Client: The target is a chemotaxis histidine kinase from Litoreibacter, possibly just one domain of it. Its sequence: MLNWSRVAELKDDLGAEDFQEVTALFLEEVEEKLAALGDAPPADDLHFLKGSAANLGFEGFRAMCERMEQMPAAPPVAELHALYQQSKTAFLEGLQT

The binder is an antibody Fv that starts as: VH: EVQLQQSGAELVRPGALVKLSCKASGFTSNDYKIHWVKQRPEQGLELIGWIKMDNGETIYDPKFQDKASITADTSSNTAYLQLSSLTSEDTAVYYCAREIAVFLGYWGQGTTLTVSS VL: DIKMTQSPSSMSASLGESVTITCKASRDIGRRVSWYQQKPWKSPKTLIYYANILTDGVPSRFSGSGSGQDYSLTISSLESDDTATYYCLQGYTDLWTFGSGTKLELK

Modelled complex:
């Protein structure tokens, strides 16, 4: 679900303060894009979500975006929303430890 | 400490082939991209392309697609830039740089390539 | 692919002045712009990323701004050490694109 090795490396690269700011901005952008998705997301929107997910270390979400980008008969958009919420919850909880 | 160490300067003849290297150390994951950047004397920076170190996926600027070949050896954390059919236009400093999120956060020291008859 | 139009190509300014360098992207790039300083014979140094976030060790007299297609780097209270060439870089598409550079000289 999450690539914690990448998350930790990103935090080391940016420093704790910038890491908090950058990840908050990525979460906001992803949520705006997700809220605007219809039932047949454009490839450009899936590409944007995939790139943002990679930056956040949301590996499960990134992989689903990639599958949907490559295969139009992929899982329903509702499953993408659910996976994002799971990823976000795990991410925020993991950061508090 | 994070480092990108590039191979030494090269002096080569036109028409030759050269392979430059960029060894990454101090990283704990393979999930990153190495970009190659060209800078001719007194000129700006140009992106050649990049490679994902974990799976070897590459992207090239069309301008360099027939000139450059980017490869990686994940066991040694080393990326390579191969340049073929060298001409004087290939005389430049070549940088490798590691992507962090949305910017190039770590830079190699550069490798000077001189193509001279 | 995205074109980054950087201006001016060169400029001169005096110590203590404020200068602004601009980059215009050919499409909305969602603040995925970074700024680099390069001195002769040296690798580029990252100053700013995500439009306005300073990297560690960069003086606060450097600032970035912009959104959508229009971005700028401002250097206030110029010092002699600021003599360099400055580049913007878009990081939105699969292949990233540098601006053409701005050579800054102090009078």
């Amino acid at each position: 679900m999450l690539n914690w090795s990448r998350v930790a490396e990103l935090k080391d690269d940016l420093g704790a303060e910038d890491f908090q700011e950058v990840t908050a901005l990525f979460l906001e952008e992803v949520e705006e894009k997700l809220a605007a998705l219809g039932d047949a997301p454009p490839a450009d929107d899936l590409h944007f979500l995939k790139g943002s997910a990679a930056n956040l270390g949301f590996e499960g979400f990134r992989a689903m975006c990639e599958r949907m980008e490559q295969m139009p008969a992929a899982p329903p958009v509702a499953e993408l929303h659910a996976l994002y919420q799971q990823s976000k919850t795990a991410f925020l909880e993991g950061l508090q430890t | 400490e994070v480092q990108l160490q590039q191979s030494g300067a090269e002096l080569v003849r036109p028409g030759a082939l050269v392979k430059l290297s960029c060894k990454a150390s101090g990283f704990t994951s393979n999930d990153y991209k190495i970009h190659w950047v060209k800078q001719r004397p007194e000129q700006g920076l140009e992106l050649i392309g990049w490679i994902k170190m974990d799976n070897g996926e590459t992207i090239y600027d069309p301008k360099f697609q027939d000139k450059a070949s980017i490869t990686a050896d994940t066991s040694s954390n080393t990326a390579y830039l191969q340049l073929s059919s060298l001409t004087s236009e290939d005389t430049a400093v070549y940088y490798c740089a590691r992507e962090i999120a949305v910017f190039l956060g770590y830079w190699g020291q550069g490798t000077t390539l001189t193509v001279s008859s | 692919d995205i074109k980054m139009t950087q201006s001016p190509s060169s400029m001169s300014a005096s110590l203590g002045e404020s200068v602004t360098i601009t980059c215009k992207a050919s499409r909305d790039i969602g603040r995925r712009v970074s700024w680099y300083q390069q001195k002769p014979w040296k690798s580029p140094k990252t100053l700013i990323y995500y439009a306005n976030i300073l990297t560690d060790g960069v003086p606060s007299r450097f600032s970035g701004s912009g959104s959508g297609q229009d971005y700028s780097l401002t250097i206030s209270s110029l010092e002699s050490d600021d003599t360099a060439t400055y580049y913007c870089l878009q990081g939105y598409t699969d292949l990233w694109t540098f601006g053409s550079g701005t050579k800054l000289e102090l009078k």

What is the site like?

Consultant: It is mostly helical, mixing hydrophobic side chains with charged ones, many of them acidic. The target–binder structures are computed models, and every binding outcome is predicted from them rather than measured. HC and LC mark the binder's heavy and light chains, each numbered sequentially. The baseline is the best design so far.

Client: What does alanine in place of HC Thr28 do?

Consultant: Predicted affinity stays about level. In CDR-H1, threonine only grazes target Glu9, while alanine makes a backbone hydrogen bond to it. The edit is not kept.

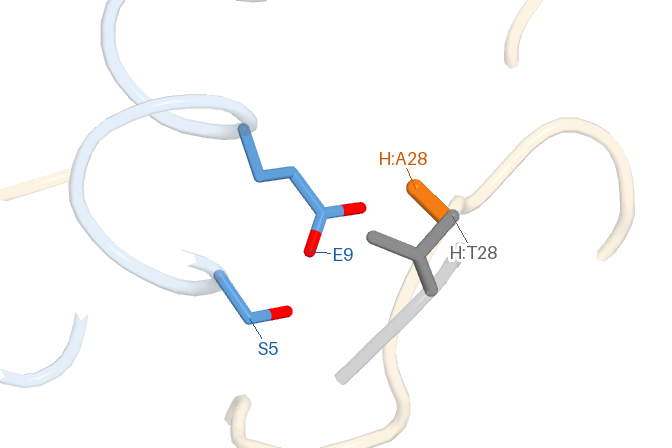
Alanine in place of HC Thr28 near target Ser5 and Glu9, with the old side chain gray, the new one orange and target residues blue. In every panel, a dashed line is a polar contact in that particular model; the text goes by what most predictions agree on, which may be fewer bonds.

Client: And that alanine together with tyrosine in place of HC Asp31?

Consultant: Computed binding hardly moves, so the baseline stands. Aspartate, also in CDR-H1, hydrogen-bonds to target Asn3 and forms a salt bridge with Arg6. Tyrosine merely brushes those residues and target Glu59, and alanine only skims Glu9. The aspartate's polar contacts seem dispensable.

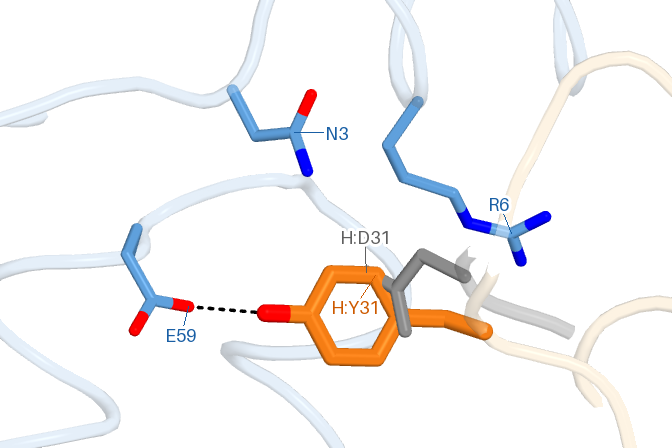
Tyrosine in place of HC Asp31, with target Asn3, Arg6 and Glu59.

Client: How about isoleucine in place of LC Tyr50?

Consultant: There is no clear predicted change, and tyrosine stays. In CDR-L2, it rests against target Leu25 and hydrogen-bonds to Glu29. Isoleucine gives up that bond and meets target Val22, Leu25 and Phe26. HC Ala101 gains contact with target Asn55 while HC Val102 loses Phe26, so the changes may cancel.

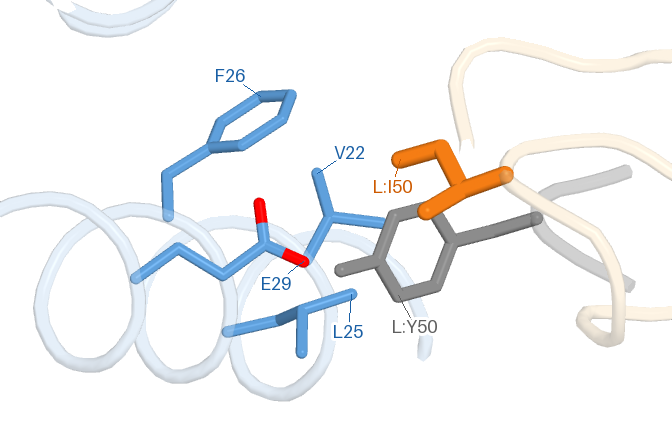
Isoleucine in place of LC Tyr50, with target Val22, Leu25, Phe26 and Glu29.

Client: Serine in place of HC Tyr32?

Consultant: Predicted affinity holds steady. Neither residue has a lasting target contact from this CDR-H1 position. HC Ser29 gains a backbone hydrogen bond to target Glu9, but HC Asp31 now lies near that same acid, perhaps an offsetting repulsion. The edit is set aside.

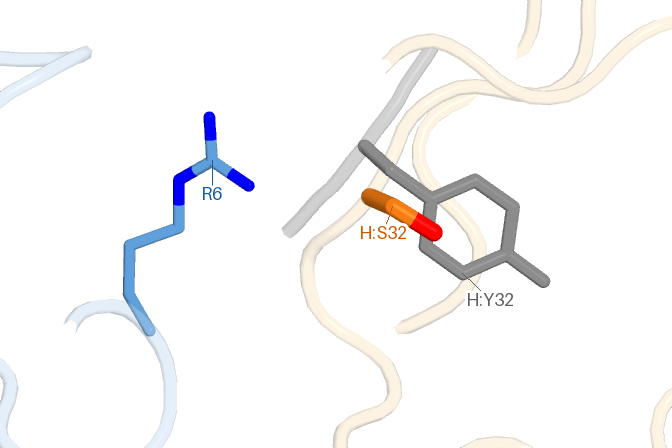
Serine in place of HC Tyr32, with target Arg6.

Client: What about glutamine in place of HC Lys52?

Consultant: Computed binding is much the same, and lysine remains. Neither side chain engages the target consistently from this spot in CDR-H2, which probably explains why removing the charge matters little.

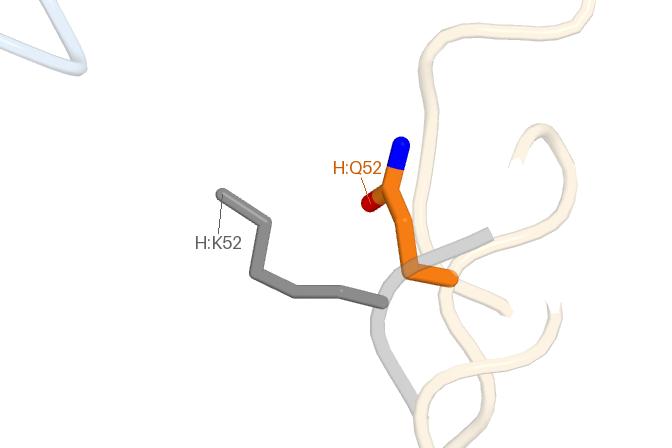
Glutamine in place of HC Lys52, with no target residue close enough to draw.

Client: And threonine in place of HC Arg98?

Consultant: That is predicted to impair binding. At the base of CDR-H3, arginine forms salt bridges with target Glu9 and Asp13. Short, neutral threonine holds neither, suggesting that this acidic patch calls for reach and positive charge. Arginine stays.

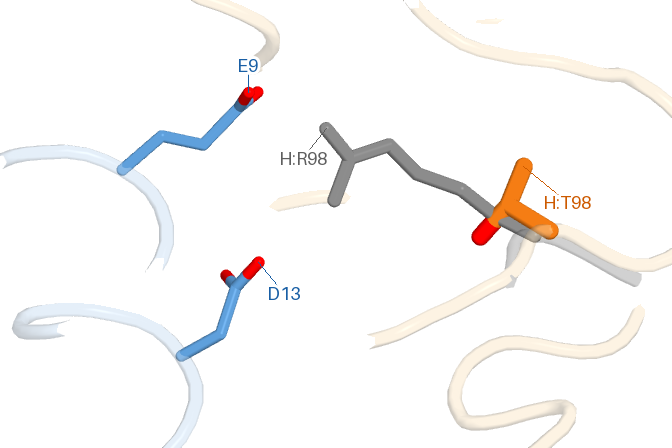
Threonine in place of HC Arg98, with target Glu9 and Asp13.

Client: What comes of alanine in place of HC Thr28 with leucine in place of HC Ala101?

Consultant: Predicted affinity rises, and both edits enter the baseline. In CDR-H3, the old alanine contacts only target Phe26; leucine reaches Leu10, Phe26 and Asn55, with a backbone hydrogen bond to Asn55. HC Ala28 bonds through the backbone to target Glu9. Since that edit alone is neutral, leucine's filling of a largely hydrophobic space is the likelier cause, though leucine is not tried alone.

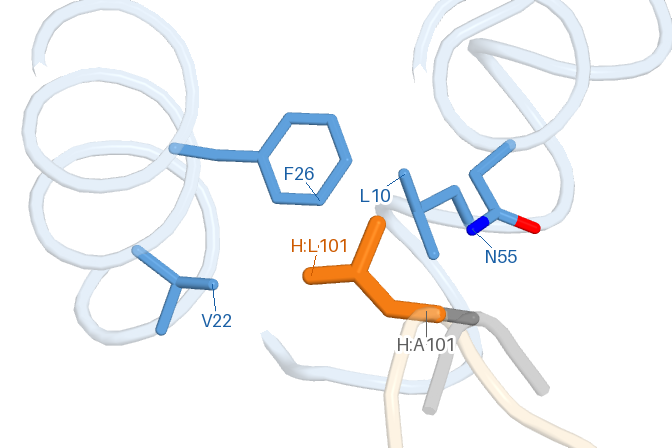
Leucine in place of HC Ala101, with target Leu10, Val22, Phe26 and Asn55.

Client: Glutamate in place of LC Asp56?

Consultant: The prediction is essentially unchanged. This CDR-L2 aspartate sits near the like-charged target Asp18, whereas glutamate has no persistent contact, and LC Ile53 picks up target Val22. Any repulsion relieved appears minor, and the edit is dropped.

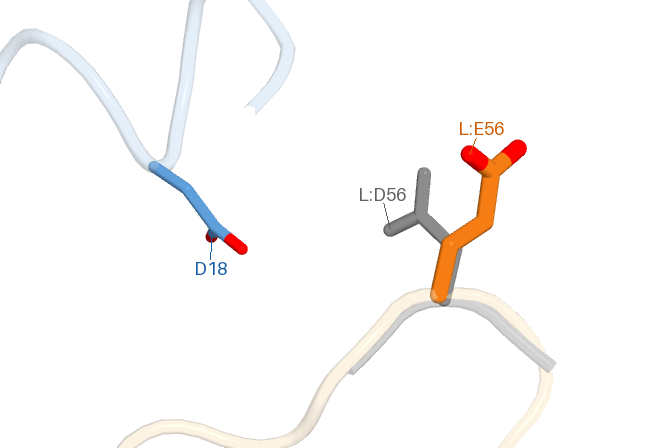
Glutamate in place of LC Asp56, with target Asp18.

Client: How does glutamate in place of HC Asp31 fare with valine in place of HC Leu101?

Consultant: It brings a large predicted loss, so neither is kept. Glutamate retains the hydrogen bond to target Asn3, loses the backbone bond to Arg6, and lies near Glu59 instead of Glu9. Valine touches the same residues as leucine but loses the backbone bond to target Asn55. LC Arg32 also loses its packing with target Phe26 and Glu29 and its bond to Ser52. The shorter valine may fit poorly, but either edit could be responsible.

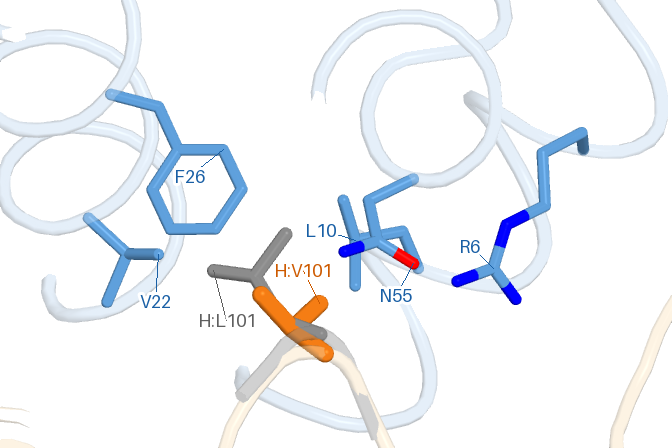
Valine in place of HC Leu101, with target Arg6, Leu10, Val22, Phe26 and Asn55.

Client: And asparagine in place of HC Leu101 with lysine in place of LC Tyr50?

Consultant: Computed binding goes down sharply, and the baseline holds. The complex cannot be modelled reliably, so the new contacts are unknown. Both original residues lie against target Phe26, and polar or charged replacements plausibly suit that hydrophobic surface badly, but their effects cannot be separated.

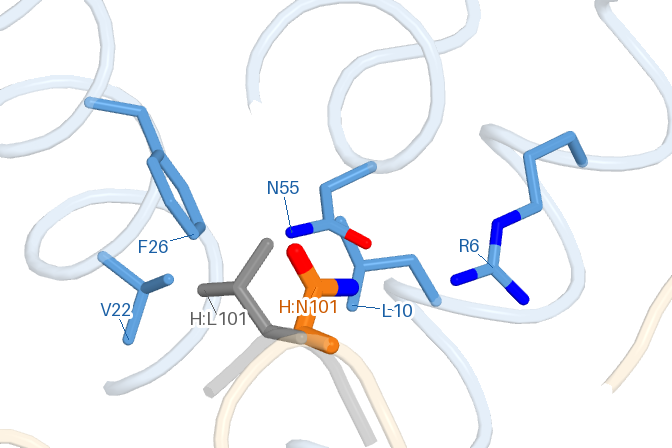
Asparagine in place of HC Leu101, with target Arg6, Leu10, Val22, Phe26 and Asn55.

Client: What about tryptophan in place of HC Asp31 with glutamate in place of LC Asp94?

Consultant: Predicted affinity falls, and both are discarded. Tryptophan exchanges the hydrogen bond to target Asn3 for packing and keeps the backbone bond to Arg6. In CDR-L3, glutamate touches and hydrogen-bonds to target His47 just as aspartate does. These contacts do not clearly explain the loss.

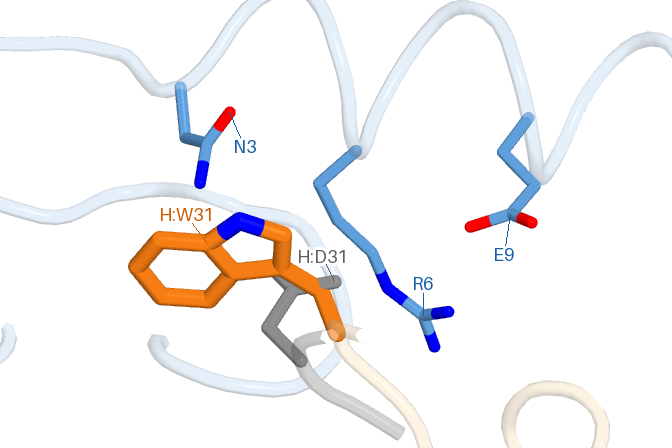
Tryptophan in place of HC Asp31, with target Asn3, Arg6 and Glu9.

Client: Tyrosine in place of HC Asp31 with serine in place of HC Tyr32?

Consultant: The pair is predicted to improve binding and joins the baseline. Tyrosine removes a negative charge beside target Glu9 and lies along Asn3, Ser5, Arg6 and Glu9. Aspartate's bonds to Asn3 and Arg6 go, as does HC Tyr106's bond to target Asp13, but HC Tyr31 and Asn30 make backbone hydrogen bonds to Glu9. Serine, like its predecessor, touches the target only lightly. Each edit appears in an earlier neutral trial, so the small serine may make room for the ring, or the pair may depend on HC Leu101.

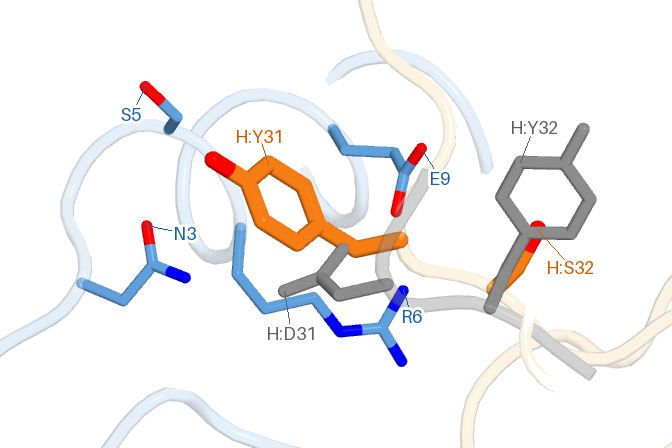
Tyrosine in place of HC Asp31 and serine in place of HC Tyr32, with target Asn3, Ser5, Arg6 and Glu9.

Client: What does glutamine in place of HC Leu101 do?

Consultant: Predicted affinity falls steeply, so leucine stays. Glutamine still meets target Leu10, Phe26 and Asn55, and hydrogen-bonds to the Asn55 backbone, but HC Asn30 and Tyr31 lose their hold on target Glu9. Burying a polar amide among hydrophobic side chains is probably costly, even with the same neighbours.

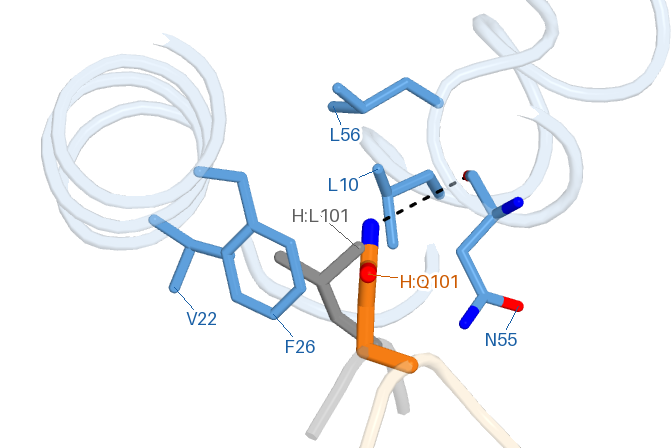
Glutamine in place of HC Leu101, with target Leu10, Val22, Phe26, Asn55 and Leu56.

Client: And phenylalanine in place of LC Trp96?

Consultant: Computed binding goes up, and the edit is carried forward. Neither ring makes steady target contact from this CDR-L3 position. Elsewhere, HC Ile100 gains a backbone hydrogen bond to target Arg6 and LC Arg32 regains Phe26, while HC Leu101 loses its backbone bond to Asn55 and LC Tyr50 leaves Val22. The smaller ring may let nearby loops settle differently, though the contacts leave the cause open.

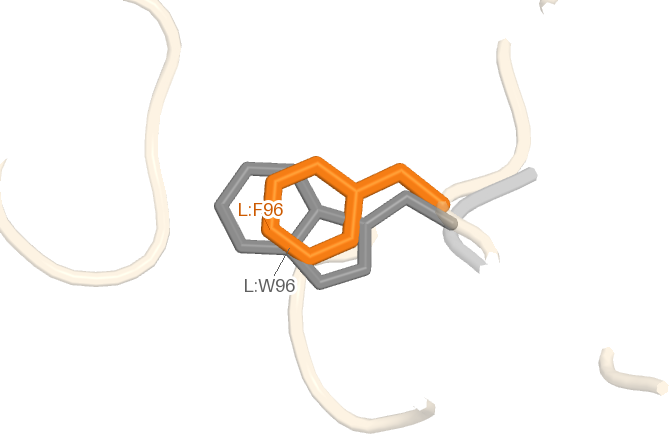
Phenylalanine in place of LC Trp96, with no target residue close enough to draw.

Client: How about tyrosine in place of LC Arg32?

Consultant: That gives a predicted loss, so arginine remains in CDR-L1. Tyrosine preserves the packing against target Phe26, Glu29 and Phe48, but lacks arginine's salt bridge to Glu29 and hydrogen bond to Ser52. LC Tyr50 also loses its bond to Glu29. Bulk alone apparently cannot replace this polar network.

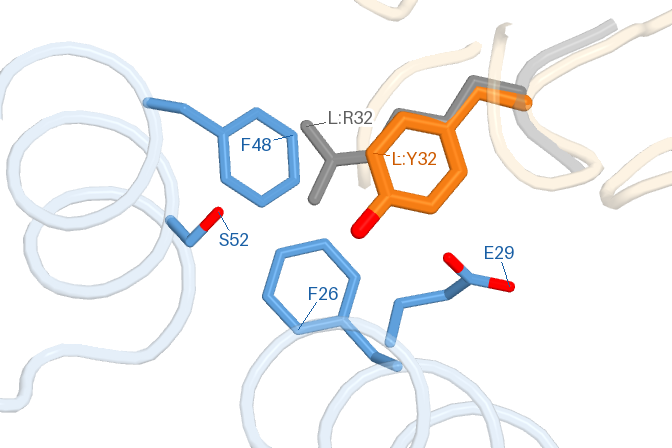
Tyrosine in place of LC Arg32, with target Phe26, Glu29, Phe48 and Ser52.

Client: Which design comes out best overall?

Consultant: The one carrying HC Ala28, Tyr31, Ser32 and Leu101 with LC Phe96. It shows a large predicted gain over the start, with a confidently modelled interface. Its sequence: VH: EVQLQQSGAELVRPGALVKLSCKASGFASNYSKIHWVKQRPEQGLELIGWIKMDNGETIYDPKFQDKASITADTSSNTAYLQLSSLTSEDTAVYYCAREILVFLGYWGQGTTLTVSS VL: DIKMTQSPSSMSASLGESVTITCKASRDIGRRVSWYQQKPWKSPKTLIYYANILTDGVPSRFSGSGSGQDYSLTISSLESDDTATYYCLQGYTDLFTFGSGTKLELK

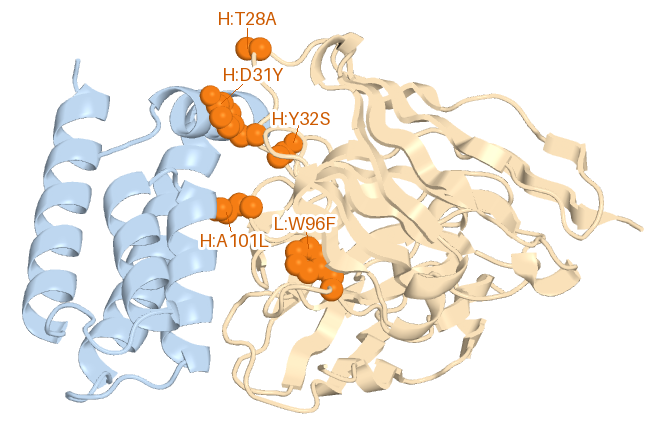
The whole final complex, with the target pale blue, the binder pale orange and side chains that differ from the start as orange spheres.

Client: So what does this target want from a binder?

Consultant: The predictions favor a hydrophobic centre flanked by positive charges. Leucine is the best residue tried at HC 101, against target Leu10 and Phe26. HC Val102 and Phe103 and LC Tyr49 and Tyr50 extend that cover across target Leu14, Val22, Leu25 and Phe26. Arginine is favored at HC 98, facing target Glu9 and Asp13, and at LC 32, facing target Glu29. Tyrosine at HC 31 suits the target's N-terminal stretch when paired with serine at HC 32, and phenylalanine at LC 96 seems to help indirectly.

They argue against a polar side chain at HC 101 and against neutral replacements for either arginine. Valine at HC 101, lysine at LC 50, glutamate at LC 94, and glutamate or tryptophan at HC 31 also merit caution, though their predicted losses come only from paired edits.